Engineer: The target is a DUF4468 domain-containing protein from Bacteroidaceae: MKSLFFISIILLNLYVGNVDAQTLEPYTVDQNKDSLFHKTIGYLHKNQYFIDCVDTTSGFIKAKKYVKNENLLSVILGRRTELSIIIRPVREDESSLSIRIYQTTLEKNLYYHEEGICEDNSLYQAIIRGILDTE

The starting binder is a nanobody: QVQLVESGGGMVQPGGSLRLSCAASGFVLEFLRMSWVRRAPGKGPEWVSTITAVRNPKSYADSVKGRFTISRDNAKNTLYLQMNSLKPEDTALYYCARSRSNTGLAGVDHWGQGTQVTVSS

The two are predicted to dock like this:
Amino acid sequence: MKSLFFISIILLNLYVGNVDAQTLEPYTVDQNKDSLFHKTIGYLHKNQYFIDCVDTTSGFIKAKKYVKNENLLSVILGRRTELSIIIRPVREDESSLSIRIYQTTLEKNLYYHEEGICEDNSLYQAIIRGILDTE
Amino acid sequence: QVQLVESGGGMVQPGGSLRLSCAASGFVLEFLRMSWVRRAPGKGPEWVSTITAVRNPKSYADSVKGRFTISRDNAKNTLYLQMNSLKPEDTALYYCARSRSNTGLAGVDHWGQGTQVTVSS
């Protein structure tokens, strides 16, 4: 019995930051909710997103963007990126930002290929950085 | 789970230099206001420096201004404190922390375990 407890203590100490990859959802952001919401709308317009839905009460924003493929020899015509964003206040100068990025490829003969939820954390952080950098 | 881990402390002679690091997980430091705070032997906490989110305005306590530089590497999610021209009075346990204020200790709420800096001959 004592050796089992000793092994448990050692294993607990060795379990050191087996933290999931930096998928920090929701993201903690030092910005009040209203300011962050305004910056998000500005960022989406500036970056040519079409905003499908805005609900200020729930803090929900849905937007989409289609980017044409400039390679005319490719079977891929373009990509649609859809953003689902939820902004929640945590306190006066801090918000929680949740973001989902869903991607779909349009191919020749109008075939859609669902790429699904983007798992590239650097893309999520680049969007949030762009939002925070928007005046 | 938020973790802040300080490193880079040690013993150094007066006039020497050290660079402290604070590795973060569970936070994206670029989106937050972060501070260095120190606790000298027998004293309460003292604010040292603050860096703000994204555009990086920086502020310093008068006692370290011109000698210390706060910085952040967003790709490594790591906060730094470059300490030059060290004095015996800089001897302290140094912490990185999340703060709500551009100066002082107001709203400092997440702390690492600290890294010891000792300046003596």
């Amino acid at each position: 019995m004592k050796s089992l407890f000793f092994i448990s203590i050692i294993l607990l100490n060795l379990y050191v930051g087996n933290v999931d990859a930096q998928t920090l959802e929701p993201y903690t952001v030092d910005q009040n909710k209203d300011s962050l919401f305004h910056k998000t709308i500005g960022y989406l317009h500036k970056n040519q997103y079409f905003i499908d839905c805005v609900d200020t009460t729930s803090g929900f924003i849905k937007a989409k963007k289609y980017v044409k493929n400039e390679n005319l020899l490719s079977v891929i015509l373009g990509r649609r990126t859809e953003l689902s964003i939820i902004i929640r206040p945590v306190r006066e100068d801090e918000s929680s930002l949740s973001i989902r990025i869903y991607q779909t490829t349009l191919e020749k003969n109008l075939y859609y290929h669902e790429e699904g939820i983007c798992e590239d954390n650097s893309l999520y952080q680049a969007i949030i950085r762009g939002i925070l950098d928007t005046e | 789970q938020v973790q802040l881990v300080e490193s880079g402390g040690g013993m150094v002679q007066p006039g020497g230099s050290l660079r402290l690091s604070c590795a973060a997980s569970g936070f994206v430091l670029e989106f937050l206001r972060m501070s260095w705070v120190r606790r000298a032997p027998g004293k309460g906490p003292e604010w040292v420096s603050t860096i703000t989110a994204v555009r990086n305005p920086k502020s310093y306590a008068d006692s370290v201004k011109g000698r210390f530089t706060i910085s952040r590497d967003n790709a490594k999610n790591t906060l730094y404190l470059q300490m030059n021209s060290l004095k015996p009075e800089d001897t302290a346990l140094y912490y990185c922390a999340r703060s709500r204020s551009n100066t002082g200790l107001a709203g400092v709420d997440h702390w690492g375990q600290g890294t010891q800096v000792t300046v003596s001959s």

Where do they meet?

Analyst: All structures and binding outcomes here are computed predictions, not measurements. Numbering is sequential along each chain. In the binder's CDR1, F31 rests against target Y27, V29, Q125, I128 and L132, while binder E30 pairs with target R129. CDR2 meets target L132 and D133, and CDR3 faces the target's charged D30, R91 and E94.

Engineer: What do the binder mutations R33→Y and R100→K do?

Analyst: Predicted affinity decreases sharply. Originally, R33 in CDR1 has a backbone hydrogen bond with target D30, and R100 in CDR3 lies against target R91 despite their like charges. The candidate has no reliable pose, and neither mutation can be singled out.

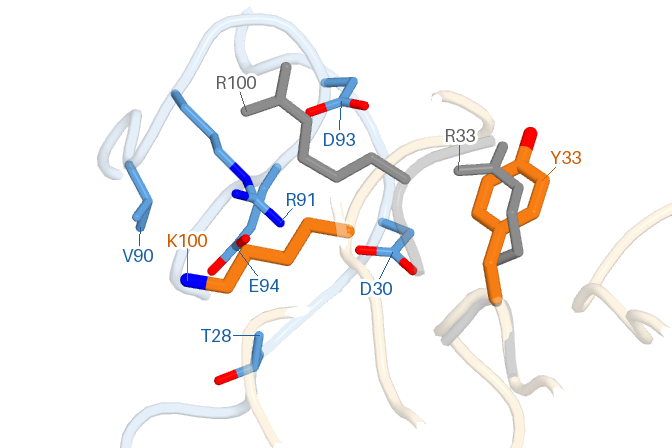
R33→Y and R100→K overlaid on the incumbent's pose near target D30 and R91, with old side chains gray, new ones orange and target residues blue. These views use one predicted model apiece and draw its polar contacts as dashes; the text counts only contacts that most of the models share.

Engineer: How about G26→N with F31→I, both in CDR1?

Analyst: That comes out far behind in the prediction. G26 only grazes target L24, whereas F31 fills a largely hydrophobic patch. The new contacts are uncertain, but isoleucine plausibly cannot cover the surface that the ring does.

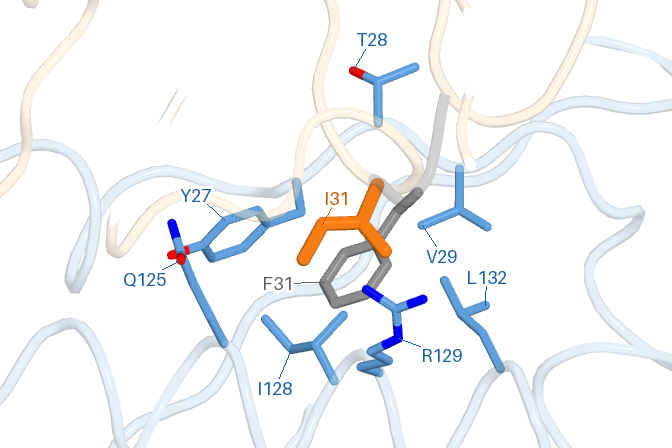
F31→I beside target Y27, V29, I128 and L132.

Engineer: And G26→E with S99→R in CDR3?

Analyst: Computed binding goes down. The small originals just brush target L24 and D30, respectively. Arginine might seem a natural partner for that aspartate, but no dependable pose emerges, so the cause stays open.

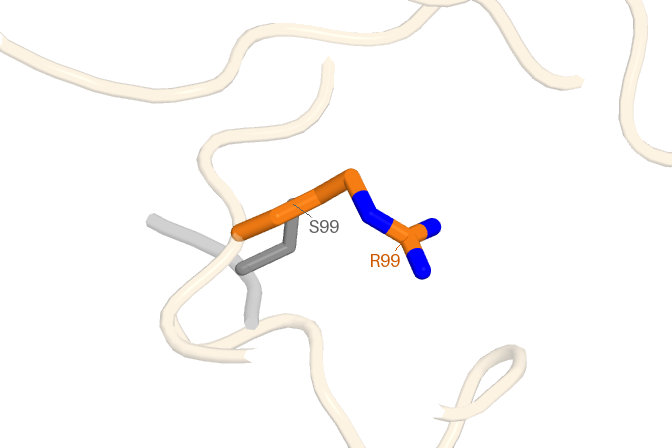
S99→R, with no target residue close enough to draw.

Engineer: What about N56→S in CDR2 and D109→E in CDR3?

Analyst: Predicted affinity increases, making this the incumbent. Position 56 has no stable target contact either way. E109 keeps the salt bridge to target R91, though it nears the target's like-charged E94, and binder R55 gains packing against target D133. Glutamate's longer reach may suit the bridge, but either mutation could be responsible.

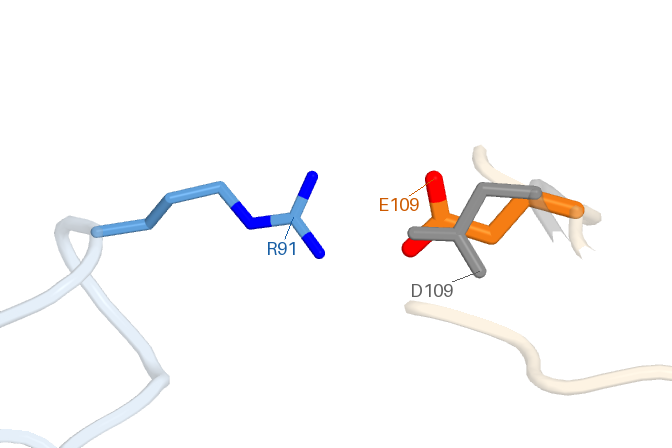
D109→E beside target R91.

Engineer: On that background, how do F31→M and S99→R fare?

Analyst: Computed binding goes down steeply. F31 packs broadly and S99 hardly touches the target, while their replacements cannot be placed reliably. Flexible methionine may be a poor substitute for a flat ring, although R99 could also contribute.

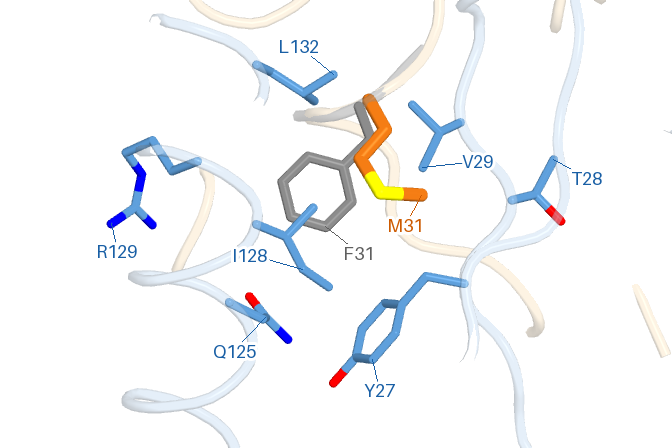
F31→M overlaid on the incumbent's pose, near target Y27, V29, I128 and L132.

Engineer: Suppose the candidate carries V28→Y in CDR1 and S99→Y.

Analyst: It comes out behind in the prediction. V28 leans on target Y27, and tyrosine extends that contact to target A21, L24 and Q125. Position 99 loses its faint touch on target D30, and binder R98 is no longer near target R91. These contacts don't explain the loss, and broader packing evidently guarantees nothing.

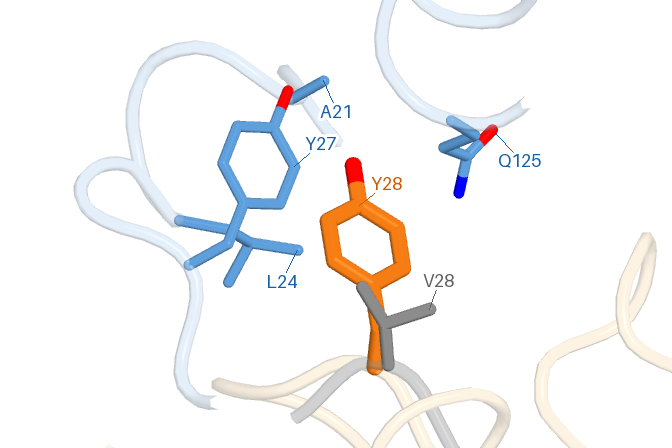
V28→Y among target A21, L24, Y27 and Q125.

Engineer: What happens with S56→N and, in CDR3, L105→V?

Analyst: Predicted affinity is essentially unchanged, so the incumbent stays. Neither position holds a steady target contact before or after. Binder E109 is no longer close to target E94, with no evident benefit. Since restoring asparagine appears harmless, D109→E is the likelier source of the earlier gain.

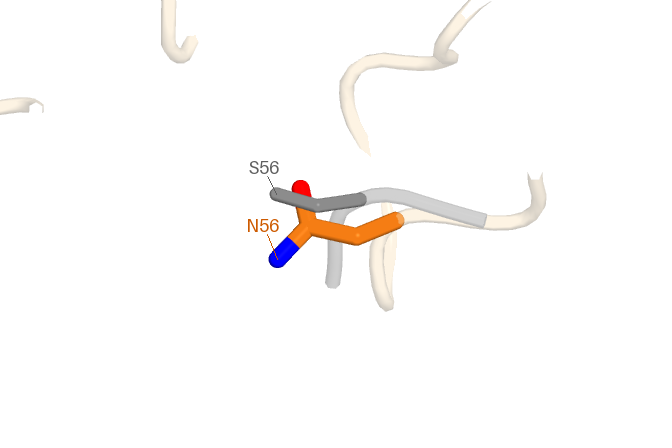
S56→N, with no target residue within drawing distance.

Engineer: And F31→L together with R55→K in CDR2?

Analyst: Predicted affinity decreases greatly. The mutations remove the aromatic ring and an arginine that holds target D133 through packing, a salt bridge and a hydrogen bond to its backbone. No trustworthy pose results. Preserving hydrophobicity and charge seems insufficient, perhaps because shape matters at one or both sites.

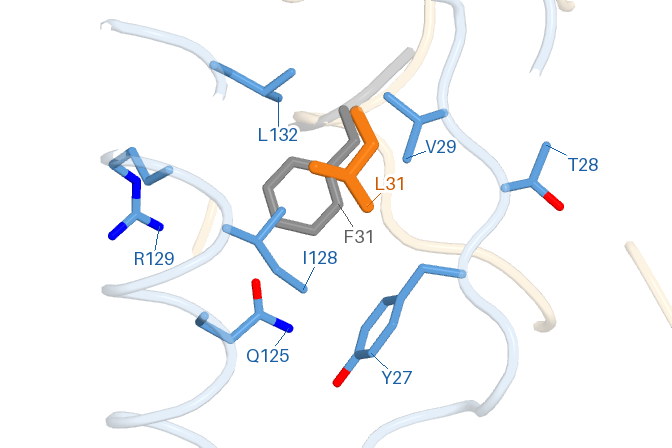
F31→L beside target Y27, V29, I128 and L132.

Engineer: How does E30→S in CDR1 do with P57→E in CDR2?

Analyst: It comes out ahead in the prediction, and both mutations carry forward. Position 30 trades its salt bridge and packing with target R129 for a backbone hydrogen bond, while position 57 has no steady contact either way.

CDR2 also rearranges its contacts. A53 gains a backbone hydrogen bond to target R129, and V54 shifts from target L132 to target Q31. Binder R55 gives up its salt bridge and hydrogen bond with target D133 and bonds backbone to backbone with target L132. This new register may outweigh the lost charge pairs, though neither mutation is isolated.

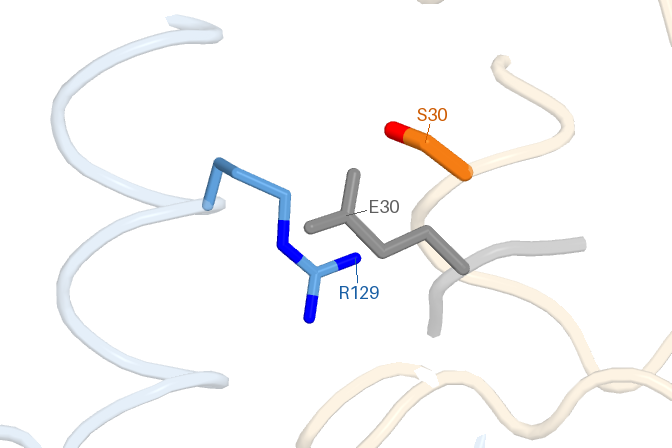
E30→S beside target R129.

Engineer: From there, what of S30→Y and V54→I?

Analyst: Computed binding goes down a long way. S30 provides the backbone bond to target R129, and V54 sits against target Q31 and K39. The larger replacements may crowd this region, but without a credible pose that remains a guess.

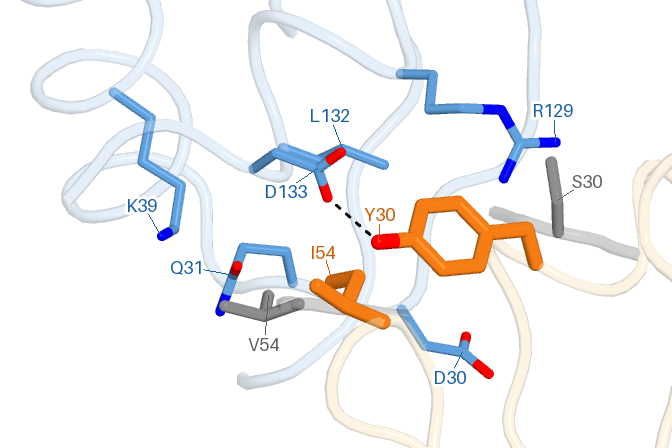
S30→Y and V54→I near target Q31, K39, R129 and L132.

Engineer: What about R98→N and E109→D in CDR3?

Analyst: The pair comes out far behind in the prediction. R98 forms salt bridges with target D30 and E94, and E109 with target R91. The candidate's contacts are unresolved. Aspartate bridges to R91 in the starting design, so I suspect the greater cost is the short, neutral asparagine.

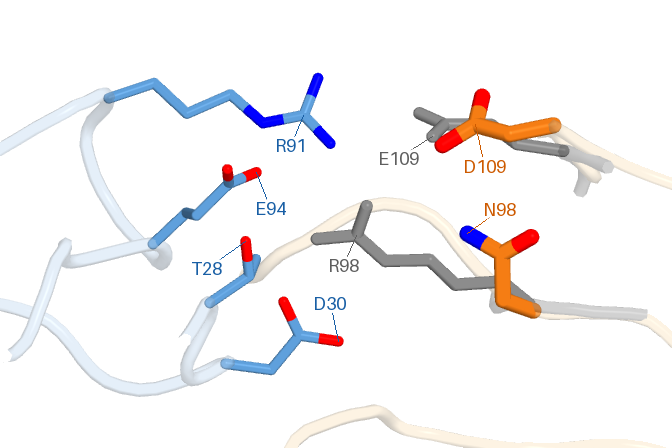
R98→N and E109→D overlaid on the incumbent's pose, near target D30, R91 and E94.

Engineer: And S30→Q with R55→S?

Analyst: Computed binding goes up, and this becomes the incumbent. Q30 retains the backbone bond to target R129, packs against that residue and adds a hydrogen bond to target Q125. S55 keeps the backbone pairing with target L132 while removing a positive charge near target K39. Added contact and reduced repulsion could both help.

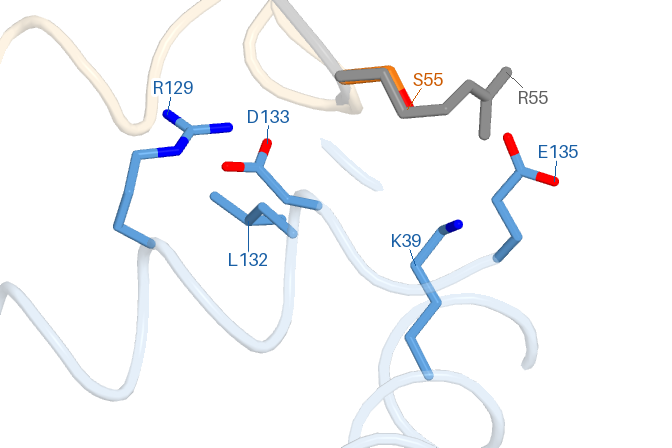
R55→S near target K39, L132 and D133.

Engineer: What follows from S55→R and S56→N?

Analyst: Predicted affinity decreases. Arginine lies against target D133 and E135, but the backbone bond to target L132 disappears and positive charge returns beside target K39. Position 56 only skims target R129 and D133 in either form, which suggests that position 55 drives the loss.

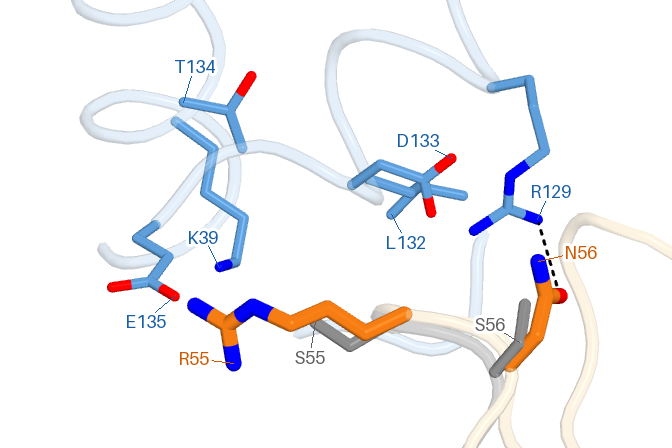
S55→R and S56→N near target K39, L132, D133 and E135.

Engineer: How about R33→N with S99→R?

Analyst: In the prediction, it comes out far behind. The incumbent meets target D30 through R33's backbone hydrogen bond and a glancing touch from S99, while the candidate has no convincing placement. Every candidate with R99 so far loses, but always alongside another mutation, so its share is unclear.

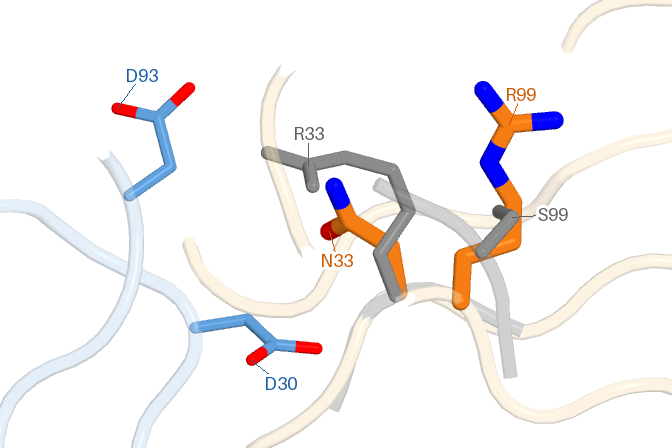
R33→N and S99→R overlaid on the incumbent's pose, near target D30 and D93.

Engineer: What do Q30→E and L105→V give?

Analyst: A large decrease in predicted affinity. Glutamate keeps packing against target R129 and restores the salt bridge, but loses the hydrogen bonds to target Q125 and R129. Binder A53 and S55 lose their backbone bonds, V54 returns from target Q31 to L132, and binder F31 picks up contact with target R129.

Position 105 still has no stable contact, and V105 appears in the earlier neutral candidate. Glutamate is therefore the likely cause, perhaps because it favors the original CDR2 arrangement.

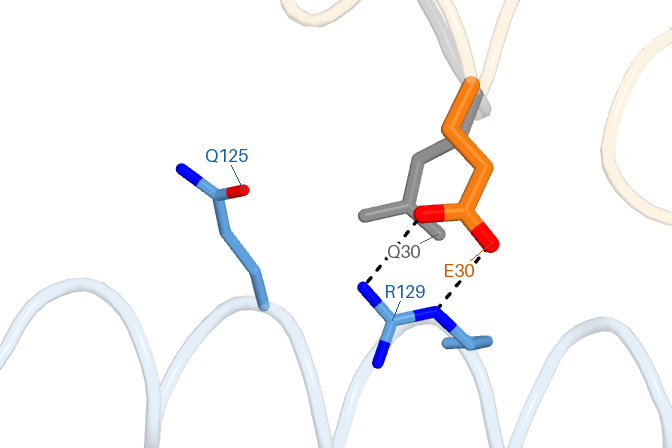
Q30→E beside target Q125 and R129.

Engineer: And R33→K with S56→I?

Analyst: Computed binding goes down heavily. Beforehand, R33 has its backbone bond with target D30, and S56 lightly brushes target R129 and D133. Afterward, the pose is too uncertain to read. Lysine may not reproduce arginine's shape, or isoleucine may be too bulky, and the contacts cannot decide.

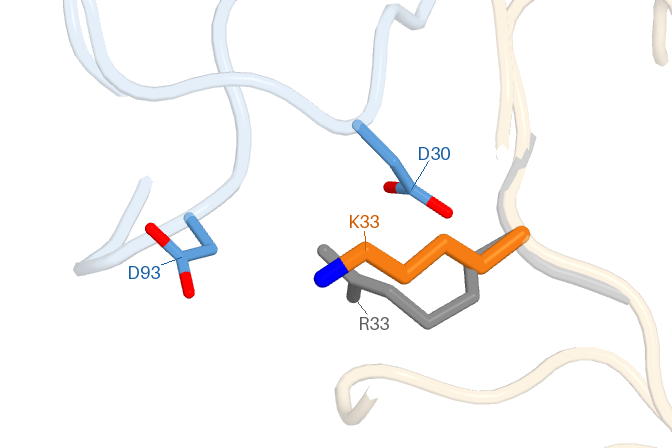
R33→K overlaid on the incumbent's pose, near target D30 and D93.

Engineer: Which design is best overall?

Analyst: The incumbent carrying E30→Q, R55→S, N56→S, P57→E and D109→E relative to the start: QVQLVESGGGMVQPGGSLRLSCAASGFVLQFLRMSWVRRAPGKGPEWVSTITAVSSEKSYADSVKGRFTISRDNAKNTLYLQMNSLKPEDTALYYCARSRSNTGLAGVEHWGQGTQVTVSS

Its predicted affinity is far above the starting design's, and its interface is modeled with confidence.

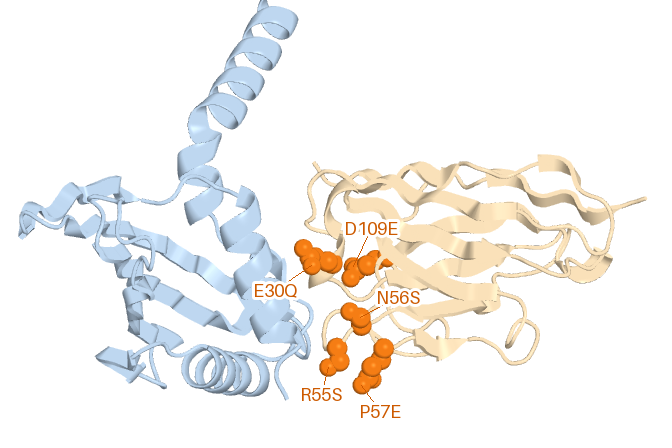
The whole final complex, with the target pale blue, the binder pale orange and side chains that differ from the start as orange spheres.

Engineer: So what does this target want from a binder?

Analyst: The predictions favor phenylalanine at binder position 31, covering the patch around target Y27, V29, I128 and L132 and pairing backbones with target D30. They favor neutral, polar glutamine at binder position 30, facing target Q125 and R129, and a small, uncharged serine at 55, with the CDR2 backbone bonded to target L132. At the charged patch, they favor binder R98 opposite target D30 and E94, and binder E109 opposite target R91.

They argue against glutamate at binder position 30 and arginine at 55, even though each can form a salt bridge. Candidates that replace binder F31, R33 or R98, or add bulk at 28, 54 or 99, also come out behind in the prediction, although paired mutations leave each individual effect uncertain.